Interviewer: The surface in question is a stretch of beta strands, with a little adjoining loop, on the asymmetrical bis(5'-nucleosyl)-tetraphosphatase of Candidatus Sungbacteria. Our minibinder has 66 residues.

The target sequence is: MTAHIERSAGAVVFCGSGRSRRYLLLHHARKGPAPKEYWSFPKGHIEKGETSEDAARREIAEESGLWDVKIIPGFRAGERYIYTWRGKKTLKFVVWFVARTREKKITLSREHIGGVWLPYADAYKKVFYPGTKRILKKADTFLNRIAKSKTRR

The starting binder is: EETFTEEDFKFFSPEESIEILAEFMIYFKDEKGSPIYKQFEELFIEFVEEEGITPEEALERVRKKQ

The predicted pose of the binder on its target:
Amino acid sequence: MTAHIERSAGAVVFCGSGRSRRYLLLHHARKGPAPKEYWSFPKGHIEKGETSEDAARREIAEESGLWDVKIIPGFRAGERYIYTWRGKKTLKFVVWFVARTREKKITLSREHIGGVWLPYADAYKKVFYPGTKRILKKADTFLNRIAKSKTRR
Amino acid sequence: EETFTEEDFKFFSPEESIEILAEFMIYFKDEKGSPIYKQFEELFIEFVEEEGITPEEALERVRKKQ
Repeated sequence: MTAHIERSAGAVVFCGSGRSRRYLLLHHARKGPAPKEYWSFPKGHIEKGETSEDAARREIAEESGLWDVKIIPGFRAGERYIYTWRGKKTLKFVVWFVARTREKKITLSREHIGGVWLPYADAYKKVFYPGTKRILKKADTFLNRIAKSKTRR
Repeated sequence: EETFTEEDFKFFSPEESIEILAEFMIYFKDEKGSPIYKQFEELFIEFVEEEGITPEEALERVRKKQ
């Protein structure tokens, strides 16, 4: 067998509302085949016995210290990656959630060298990979849509 | 587990799913006899049939992007 399948879950974590909304970005040290450090969202492998939501909550807590988050229902987005590493083809799926926190204090894991809260435009510029930009845009659009629904009640 | 199912694609639009599966089939073209390729092919056929396009049309769209 020459293929390997990896499944991960993560979340676009935000705090605040309207114009005060800020997104969490974590500064990742070089990891695996990635050649350089980069800014992204909390994410990691789904472990045996976990739902994708459980994995996302666990990874948020482990990477940022934010253990009391609320996953917002109605948002799910997927990514896929295909690459070859050391002669093995890897297929990787990532499922993304959106999670709210009321706590801004971050406690980083050893694998992360920074954390920042940024408004959408600054966060969009700071994330490097096009796929990460796409997920952020989907999350921001979703959050804007439900904010408008609530004000029309 | 090391198998694909339609659950892996529920987060994508039907058009996105077709594109992804076509990309996988092209990437694995040297392994057409493998179990993993057969899984891609089976899912790919199901998705294109539901969308009313031919497998050839879907594969050609992905090849043009390369």

Designer: Every structure and outcome here is inferred from computation, not measured. Each mutant is compared with the parent sequence, meaning the best binder so far.

Interviewer: The starting binder has no reliable placement on the target, so its contacts are unknown. Would changing Lys10 to Tyr, Phe11 to Asp and Phe24 to Tyr make a stronger or a weaker candidate?

Designer: Weaker, the prediction suggests. This mutant has no reliable placement either, so contacts cannot explain why. The parent sequence stays.

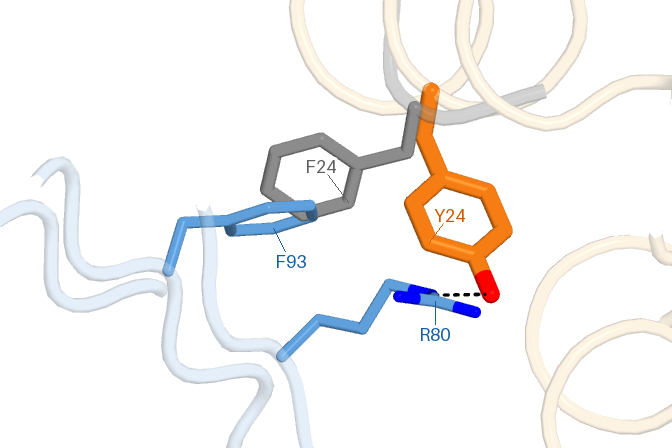
Phe24 to Tyr near target Arg80 and Phe93, with the old binder overlaid on the new pose (old side chain gray, new orange, target residues blue). In every panel, a dashed line is a polar contact in that particular model; the description keeps to bonds found in a majority of the models.

Interviewer: Does Phe4 to Ile, in that unplaced binder's opening loop, improve binding?

Designer: Yes, predicted binding improves greatly, and this becomes the parent sequence. The binder now docks, with Ile4 against target Ile5 and Phe93. A smaller, branched side chain probably fits this hydrophobic spot better than a ring.

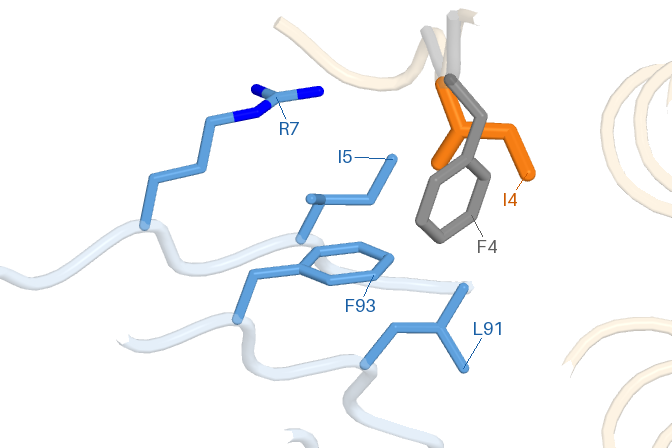
Phe4 to Ile, with target Ile5, Arg7, Leu91 and Phe93.

Interviewer: Ile36, in the binder's third helix, rests on target Ala3. If the binder carried Ile36 to Val, would binding get stronger?

Designer: No, it is expected to weaken, so Ile36 stays. Valine, one carbon shorter, only grazes Ala3 and seems to lack the reach.

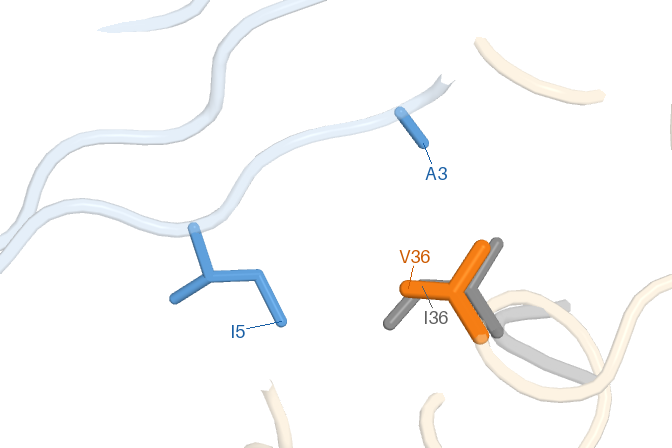
Ile36 to Val, with target Ala3 and Ile5.

Interviewer: The binder's loop residue Phe11 lies against target Arg76 and Val95. Would Phe11 to Pro be a step backward?

Designer: Yes, modelled binding worsens sharply, and no clear docking remains. Proline offers less packing surface and restricts the backbone, either of which could unseat the loop.

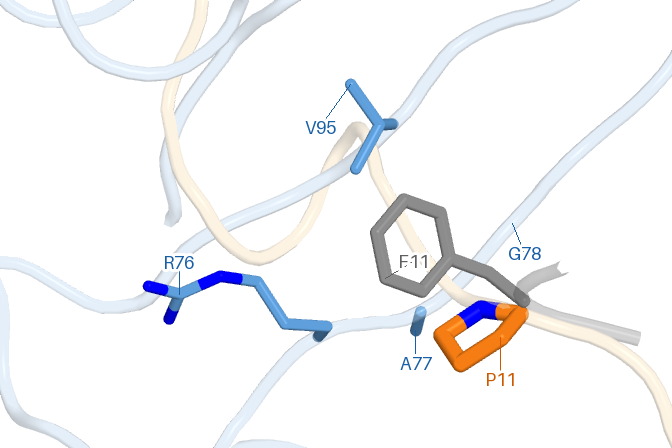
Phe11 to Pro, overlaid on the earlier pose, near target Arg76 and Val95.

Interviewer: Phe24, in the binder's second helix, contacts target Ile82, Leu91 and Phe93. Does Phe24 to His weaken or strengthen the association?

Designer: It weakens it greatly in the prediction, leaving the binder's position uncertain. A polar ring is probably a poor partner for that hydrophobic patch.

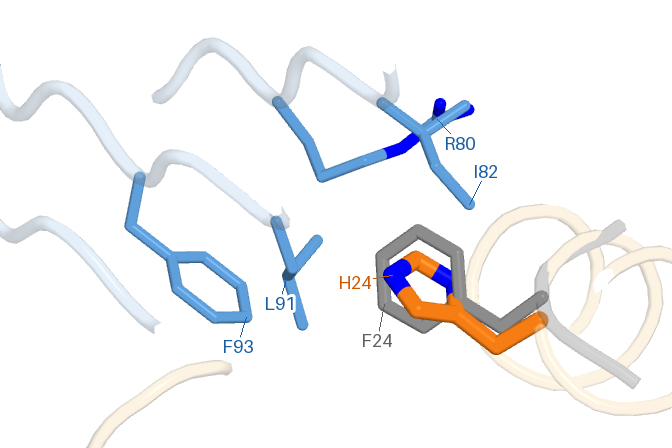
Phe24 to His, with target Ile82, Leu91 and Phe93.

Interviewer: Glu31, in the same helix, touches target Met1 and forms a salt bridge with target Lys89. Would Glu31 to Arg make a stronger or a weaker candidate?

Designer: Much weaker, by prediction, with no dependable docking. Placing a positive charge beside Lys89 plausibly turns attraction into repulsion.

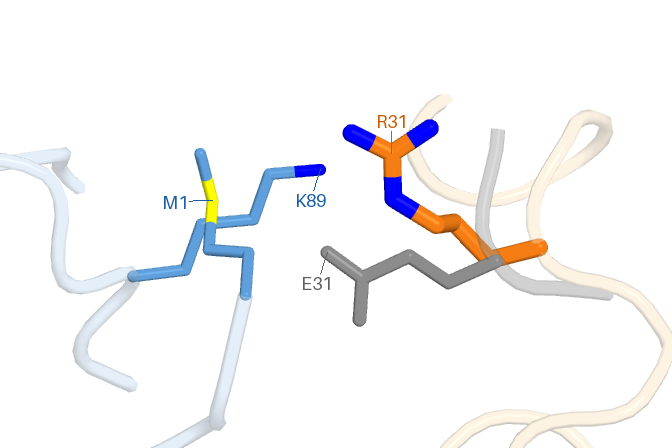
Glu31 to Arg, overlaid on the earlier pose, near target Met1 and Lys89.

Interviewer: Asp8, in the binder's first helix, pairs with target Arg7 and touches Phe93. Binder Phe12, in the following loop, covers target Gly78, Glu79 and Arg80. Does Asp8 to Gln with Phe12 to His improve binding?

Designer: No, predicted binding is far worse, and the placement becomes unreliable. Losing the salt bridge, making the ring polar, or both could be responsible.

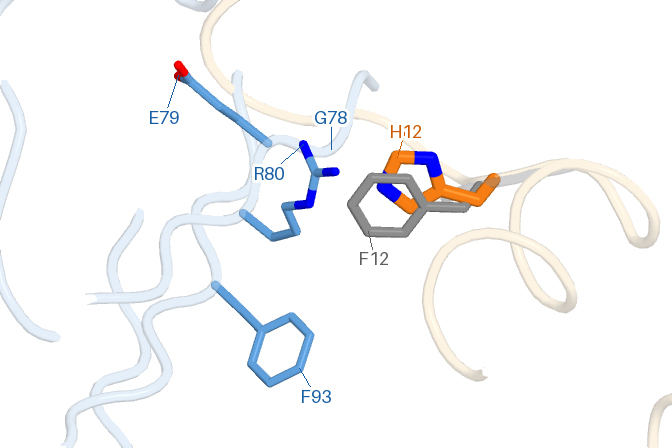
Phe12 to His, overlaid on the earlier pose, near target Gly78, Glu79 and Arg80.

Interviewer: Take Phe11 to Pro, Glu31 to Leu and Glu41 to Leu together. The first two positions touch target Arg76 and Val95, and Met1 and Lys89, respectively; Glu41, in the third helix, has no lasting contact. Would that be a step backward?

Designer: Yes, a large one in the model, with no settled docking. The proline is damaging by itself, so this says little about either leucine. The parent sequence still carries only Phe4 to Ile.

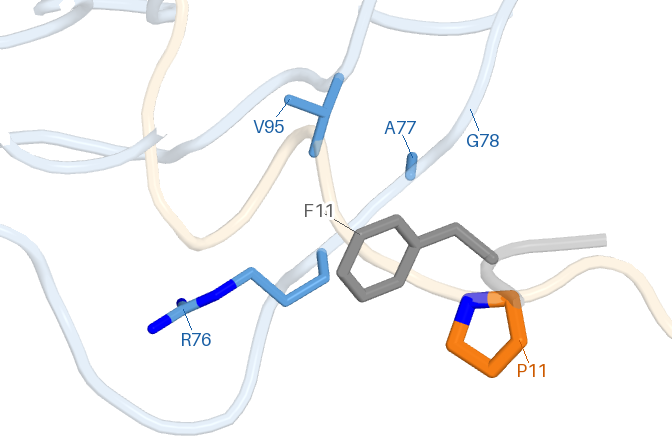
Phe11 to Pro, overlaid on the earlier pose, near target Arg76, Ala77, Gly78 and Val95.

Interviewer: Back at binder Phe24, over target Ile82, Leu91 and Phe93, does Phe24 to Val weaken or strengthen the association?

Designer: It strengthens the predicted association and is carried forward. Val24 touches only Leu91, but binder Phe12, Glu23 and Phe28 gain contacts with target Phe93, Ile82 and Thr90, respectively, while binder Glu31 loses its salt bridge. A smaller side chain that stays nonpolar may let its neighbours settle closer.

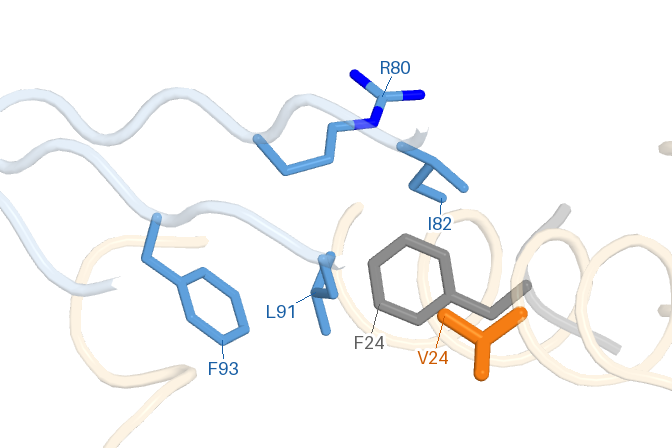
Phe24 to Val, with target Ile82, Leu91 and Phe93.

Interviewer: Binder Phe11 meets target Arg76 and Val95, whereas Pro35 and Ile45, in the third helix, have no consistent target partner. With Phe11 to Met, Pro35 to Lys and Ile45 to Glu, would binding get stronger?

Designer: Yes, it is predicted to, and all three join the parent sequence. Met11 keeps the old contacts and adds target Ala77, Gly78 and Phe93, perhaps because a flexible chain follows the surface better. Lys35 and Glu45 stay out of steady contact, though no edit can take sole credit. Elsewhere, binder Glu2 gains packing with target His4, Val24 replaces Glu23 against target Ile82, and binder Phe40 leaves target Leu91.

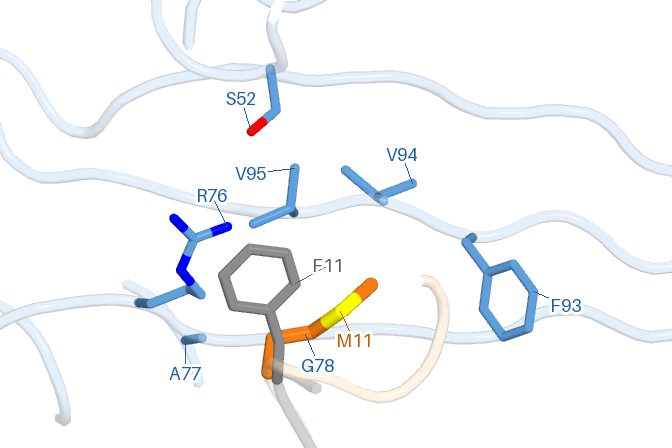
Phe11 to Met, with target Arg76, Ala77, Gly78, Phe93 and Val95.

Interviewer: Binder Ile36 now leans on both Ala3 and Ile5 of the target. Would Ile36 to Val be a step backward here?

Designer: Yes, computed binding worsens. Valine merely brushes both, again suggesting insufficient reach. Binder Phe40 regains target Leu91, but Val24 loses target Ile82.

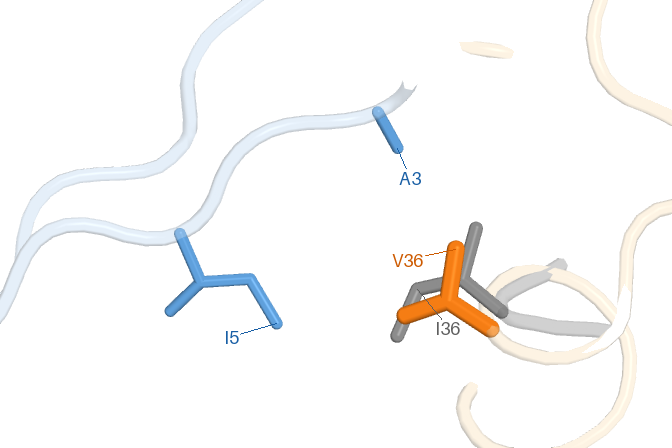
Ile36 to Val, beside target Ala3 and Ile5.

Interviewer: Phe9, in the binder's first helix, touches target Phe93; binder Glu1 and Ile26 make no regular contact. Does combining Glu1 to Asp, Phe9 to Leu and Ile26 to Val weaken or strengthen the association?

Designer: It weakens it considerably in the model. Leu9 loses touch with the target, Asp1 just skims target Ile5 and Arg7, and binder Glu2 loses its hydrogen bond to target His4. New packing by binder Ile4 and Ile20 apparently cannot compensate. The missing ring may matter, but the edits are not separated.

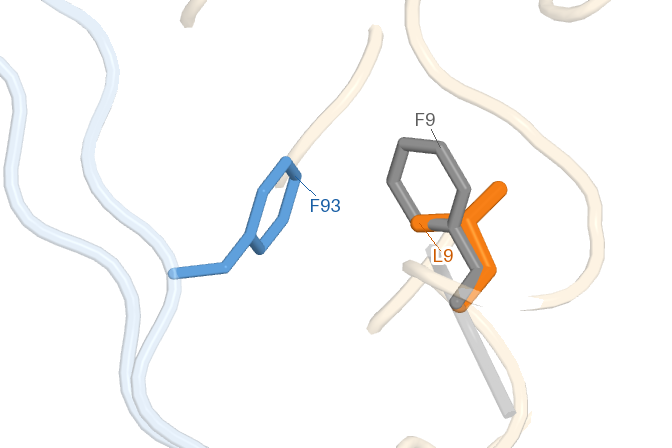
Phe9 to Leu, with target Phe93.

Interviewer: In the binder's second helix, Glu23 pairs with target Arg80. Tyr27 lies against target Ile82, Tyr83 and Lys89, hydrogen bonding to Thr84 and, through backbone, to Lys89. Would Glu23 to Lys with Tyr27 to Trp make a stronger or a weaker candidate?

Designer: Far weaker, the prediction says, with no trustworthy placement. Lysine may repel Arg80, and the bulkier tryptophan lacks tyrosine's hydroxyl. Either could be the cause.

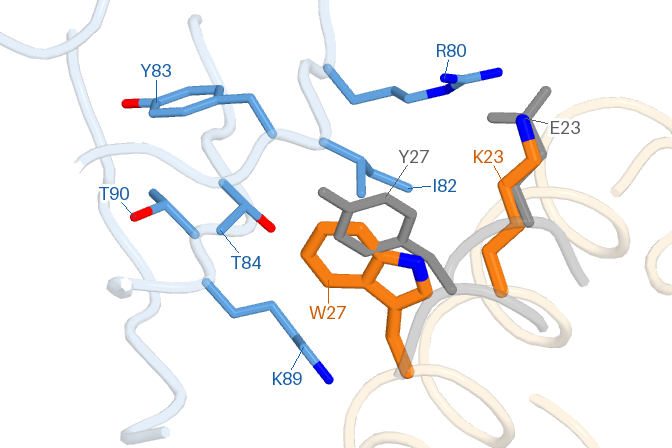
Tyr27 to Trp and Glu23 to Lys, with target Arg80, Ile82, Thr84 and Lys89.

Interviewer: Binder Phe12 now sits on target Gly78, Glu79 and Phe93. Does Phe12 to Met improve binding?

Designer: No, it makes predicted binding much worse, and the docking is unresolved. Glycine leaves the strand's backbone exposed, which probably suits a flat ring better than a flexible chain at this position.

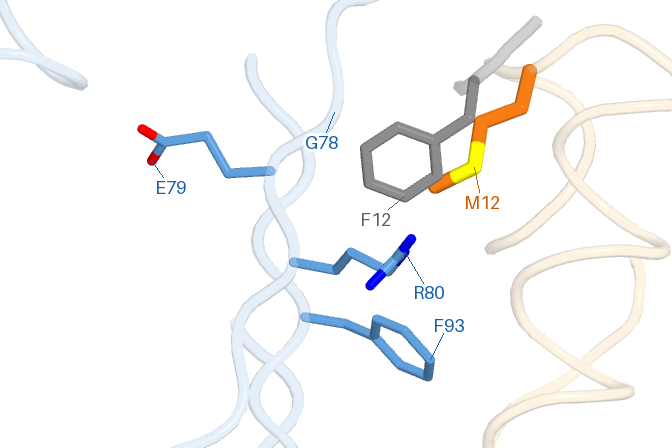
Phe12 to Met, with target Gly78, Glu79 and Phe93.

Interviewer: Binder Glu2 packs against and hydrogen bonds to target His4 and Ile5, while Glu23 and Asp30 form salt bridges with target Arg80 and Lys89. With Glu2 to Asp, Glu23 to Asp and Asp30 to His, would binding get stronger?

Designer: No, it is expected to weaken markedly. Asp23 keeps its bridge, but Asp2 retains only the bond to Ile5's backbone, and His30 scarcely meets Lys89. Shorter reach at position 2 and lost charge at 30 are plausible causes, neither isolated.

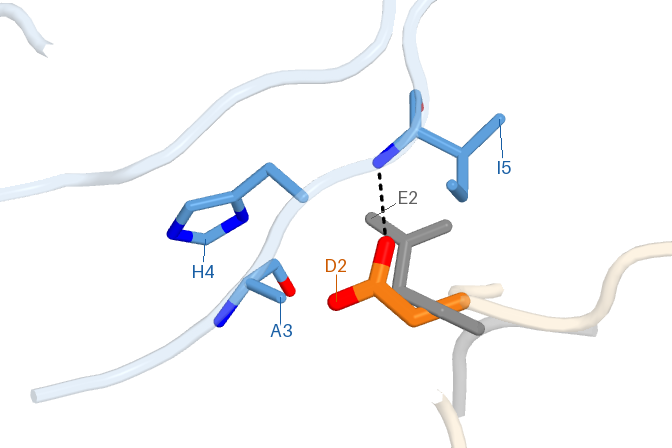
Glu2 to Asp, with target Ala3, His4 and Ile5.

Interviewer: Would Phe12 to His alone, changing the ring over target Gly78, Glu79 and Phe93, be a step backward?

Designer: Yes, modelled binding falls steeply, and the binder has no definite position. Histidine is flat too, so shape alone seems insufficient; phenylalanine's size and hydrophobicity probably count.

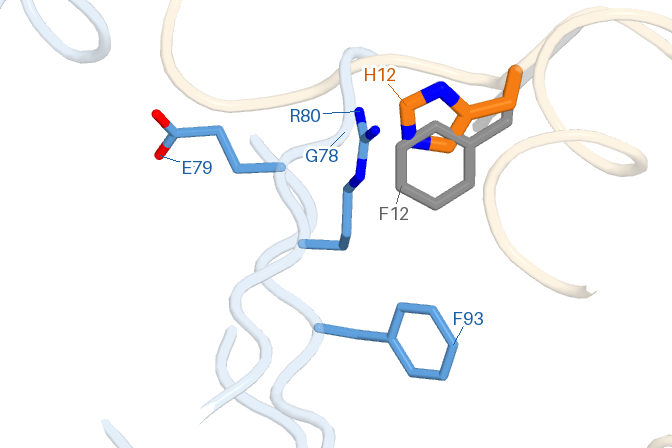
Phe12 to His, overlaid on the earlier pose, near target Gly78, Glu79 and Phe93.

Interviewer: With binder Phe12 on that same patch and Ile36 on target Ala3 and Ile5, does Phe12 to Val plus Ile36 to Phe weaken or strengthen the association?

Designer: It greatly weakens the computed association, leaving no credible docking. Removing the ring at 12 fits the earlier losses, though crowding at 36 could contribute.

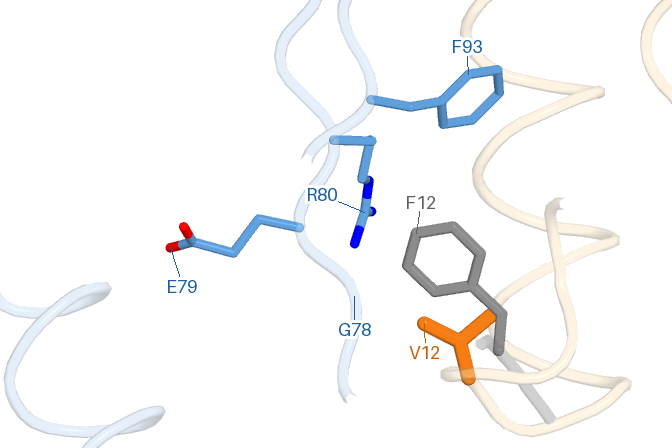
Phe12 to Val, overlaid on the earlier pose, near target Gly78, Glu79 and Phe93.

Interviewer: Would Phe9 to Gly, removing a side chain that rests on target Phe93, make a stronger or a weaker candidate?

Designer: Much weaker, as modelled, and its placement is uncertain. Glycine gives up the aromatic packing and may also loosen the first helix. The parent sequence is unchanged.

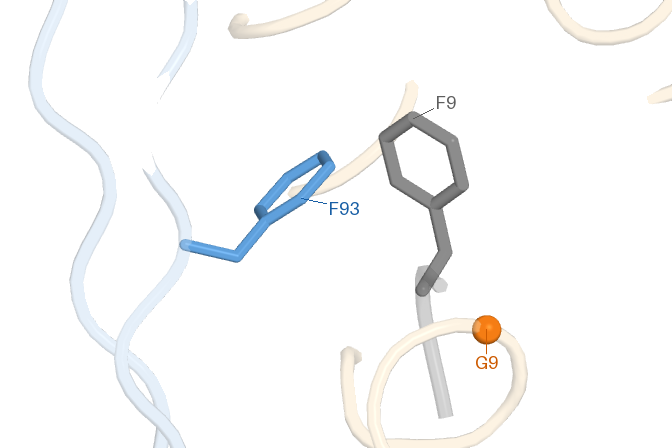
Phe9 to Gly, overlaid on the earlier pose, near target Phe93.

Interviewer: Binder Glu31 now touches just target Met1, and Val48, in a binder loop, has no persistent contact. Does Glu31 to Leu with Val48 to Gly improve binding?

Designer: Yes, predicted binding improves, and both are kept. Leu31 nestles against target Met1 and Ala3, while Gly48 gains no partner. With the salt bridge already gone, a hydrophobic side chain likely suits these nonpolar neighbours, although the glycine may contribute.

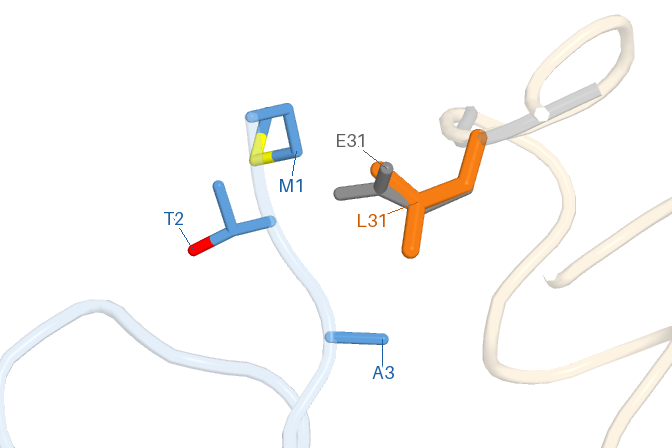
Glu31 to Leu, with target Met1, Thr2 and Ala3.

Interviewer: Which design comes out best overall?

Designer: That one, with a confidently modelled interface and far better predicted binding than the start. It carries Phe4 to Ile, Phe11 to Met, Phe24 to Val, Glu31 to Leu, Pro35 to Lys, Ile45 to Glu and Val48 to Gly.

Its sequence is: EETITEEDFKMFSPEESIEILAEVMIYFKDLKGSKIYKQFEELFEEFGEEEGITPEEALERVRKKQ

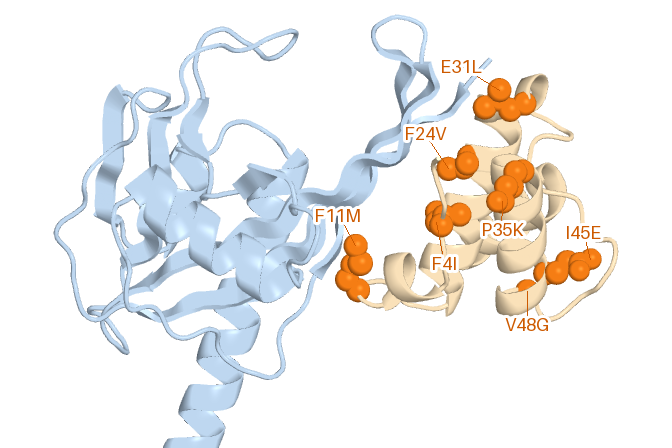
The final complex, with the target pale blue, the binder pale orange and side chains that differ from the start as orange spheres.

Interviewer: So what does this target want from a binder?

Designer: The predictions favor a fitted hydrophobic cluster around target Phe93, made from binder Ile4, Phe9, Met11 and Phe12, with a compact Val24 over target Ile82 and Leu91. Size matters by position: aliphatic side chains beat phenylalanine at 4 and 24, while phenylalanine is preferred at 9 and 12. Near the target's N-terminus, they favor binder Leu31 and Ile36. Support for Met11 and Leu31 comes only from combined edits.

Around that core, the favored design sets binder Asp8 against target Arg7, Glu19 and Glu23 against target Arg80, and Asp30 against target Lys89. Binder Glu2 and Tyr27 hydrogen bond to target His4 and Thr84. None of these polar positions is tested alone. The predictions argue against proline at 11, histidine at 12 or 24, glycine at 9, a shorter side chain at 36, and a positive charge at 31, beside target Lys89.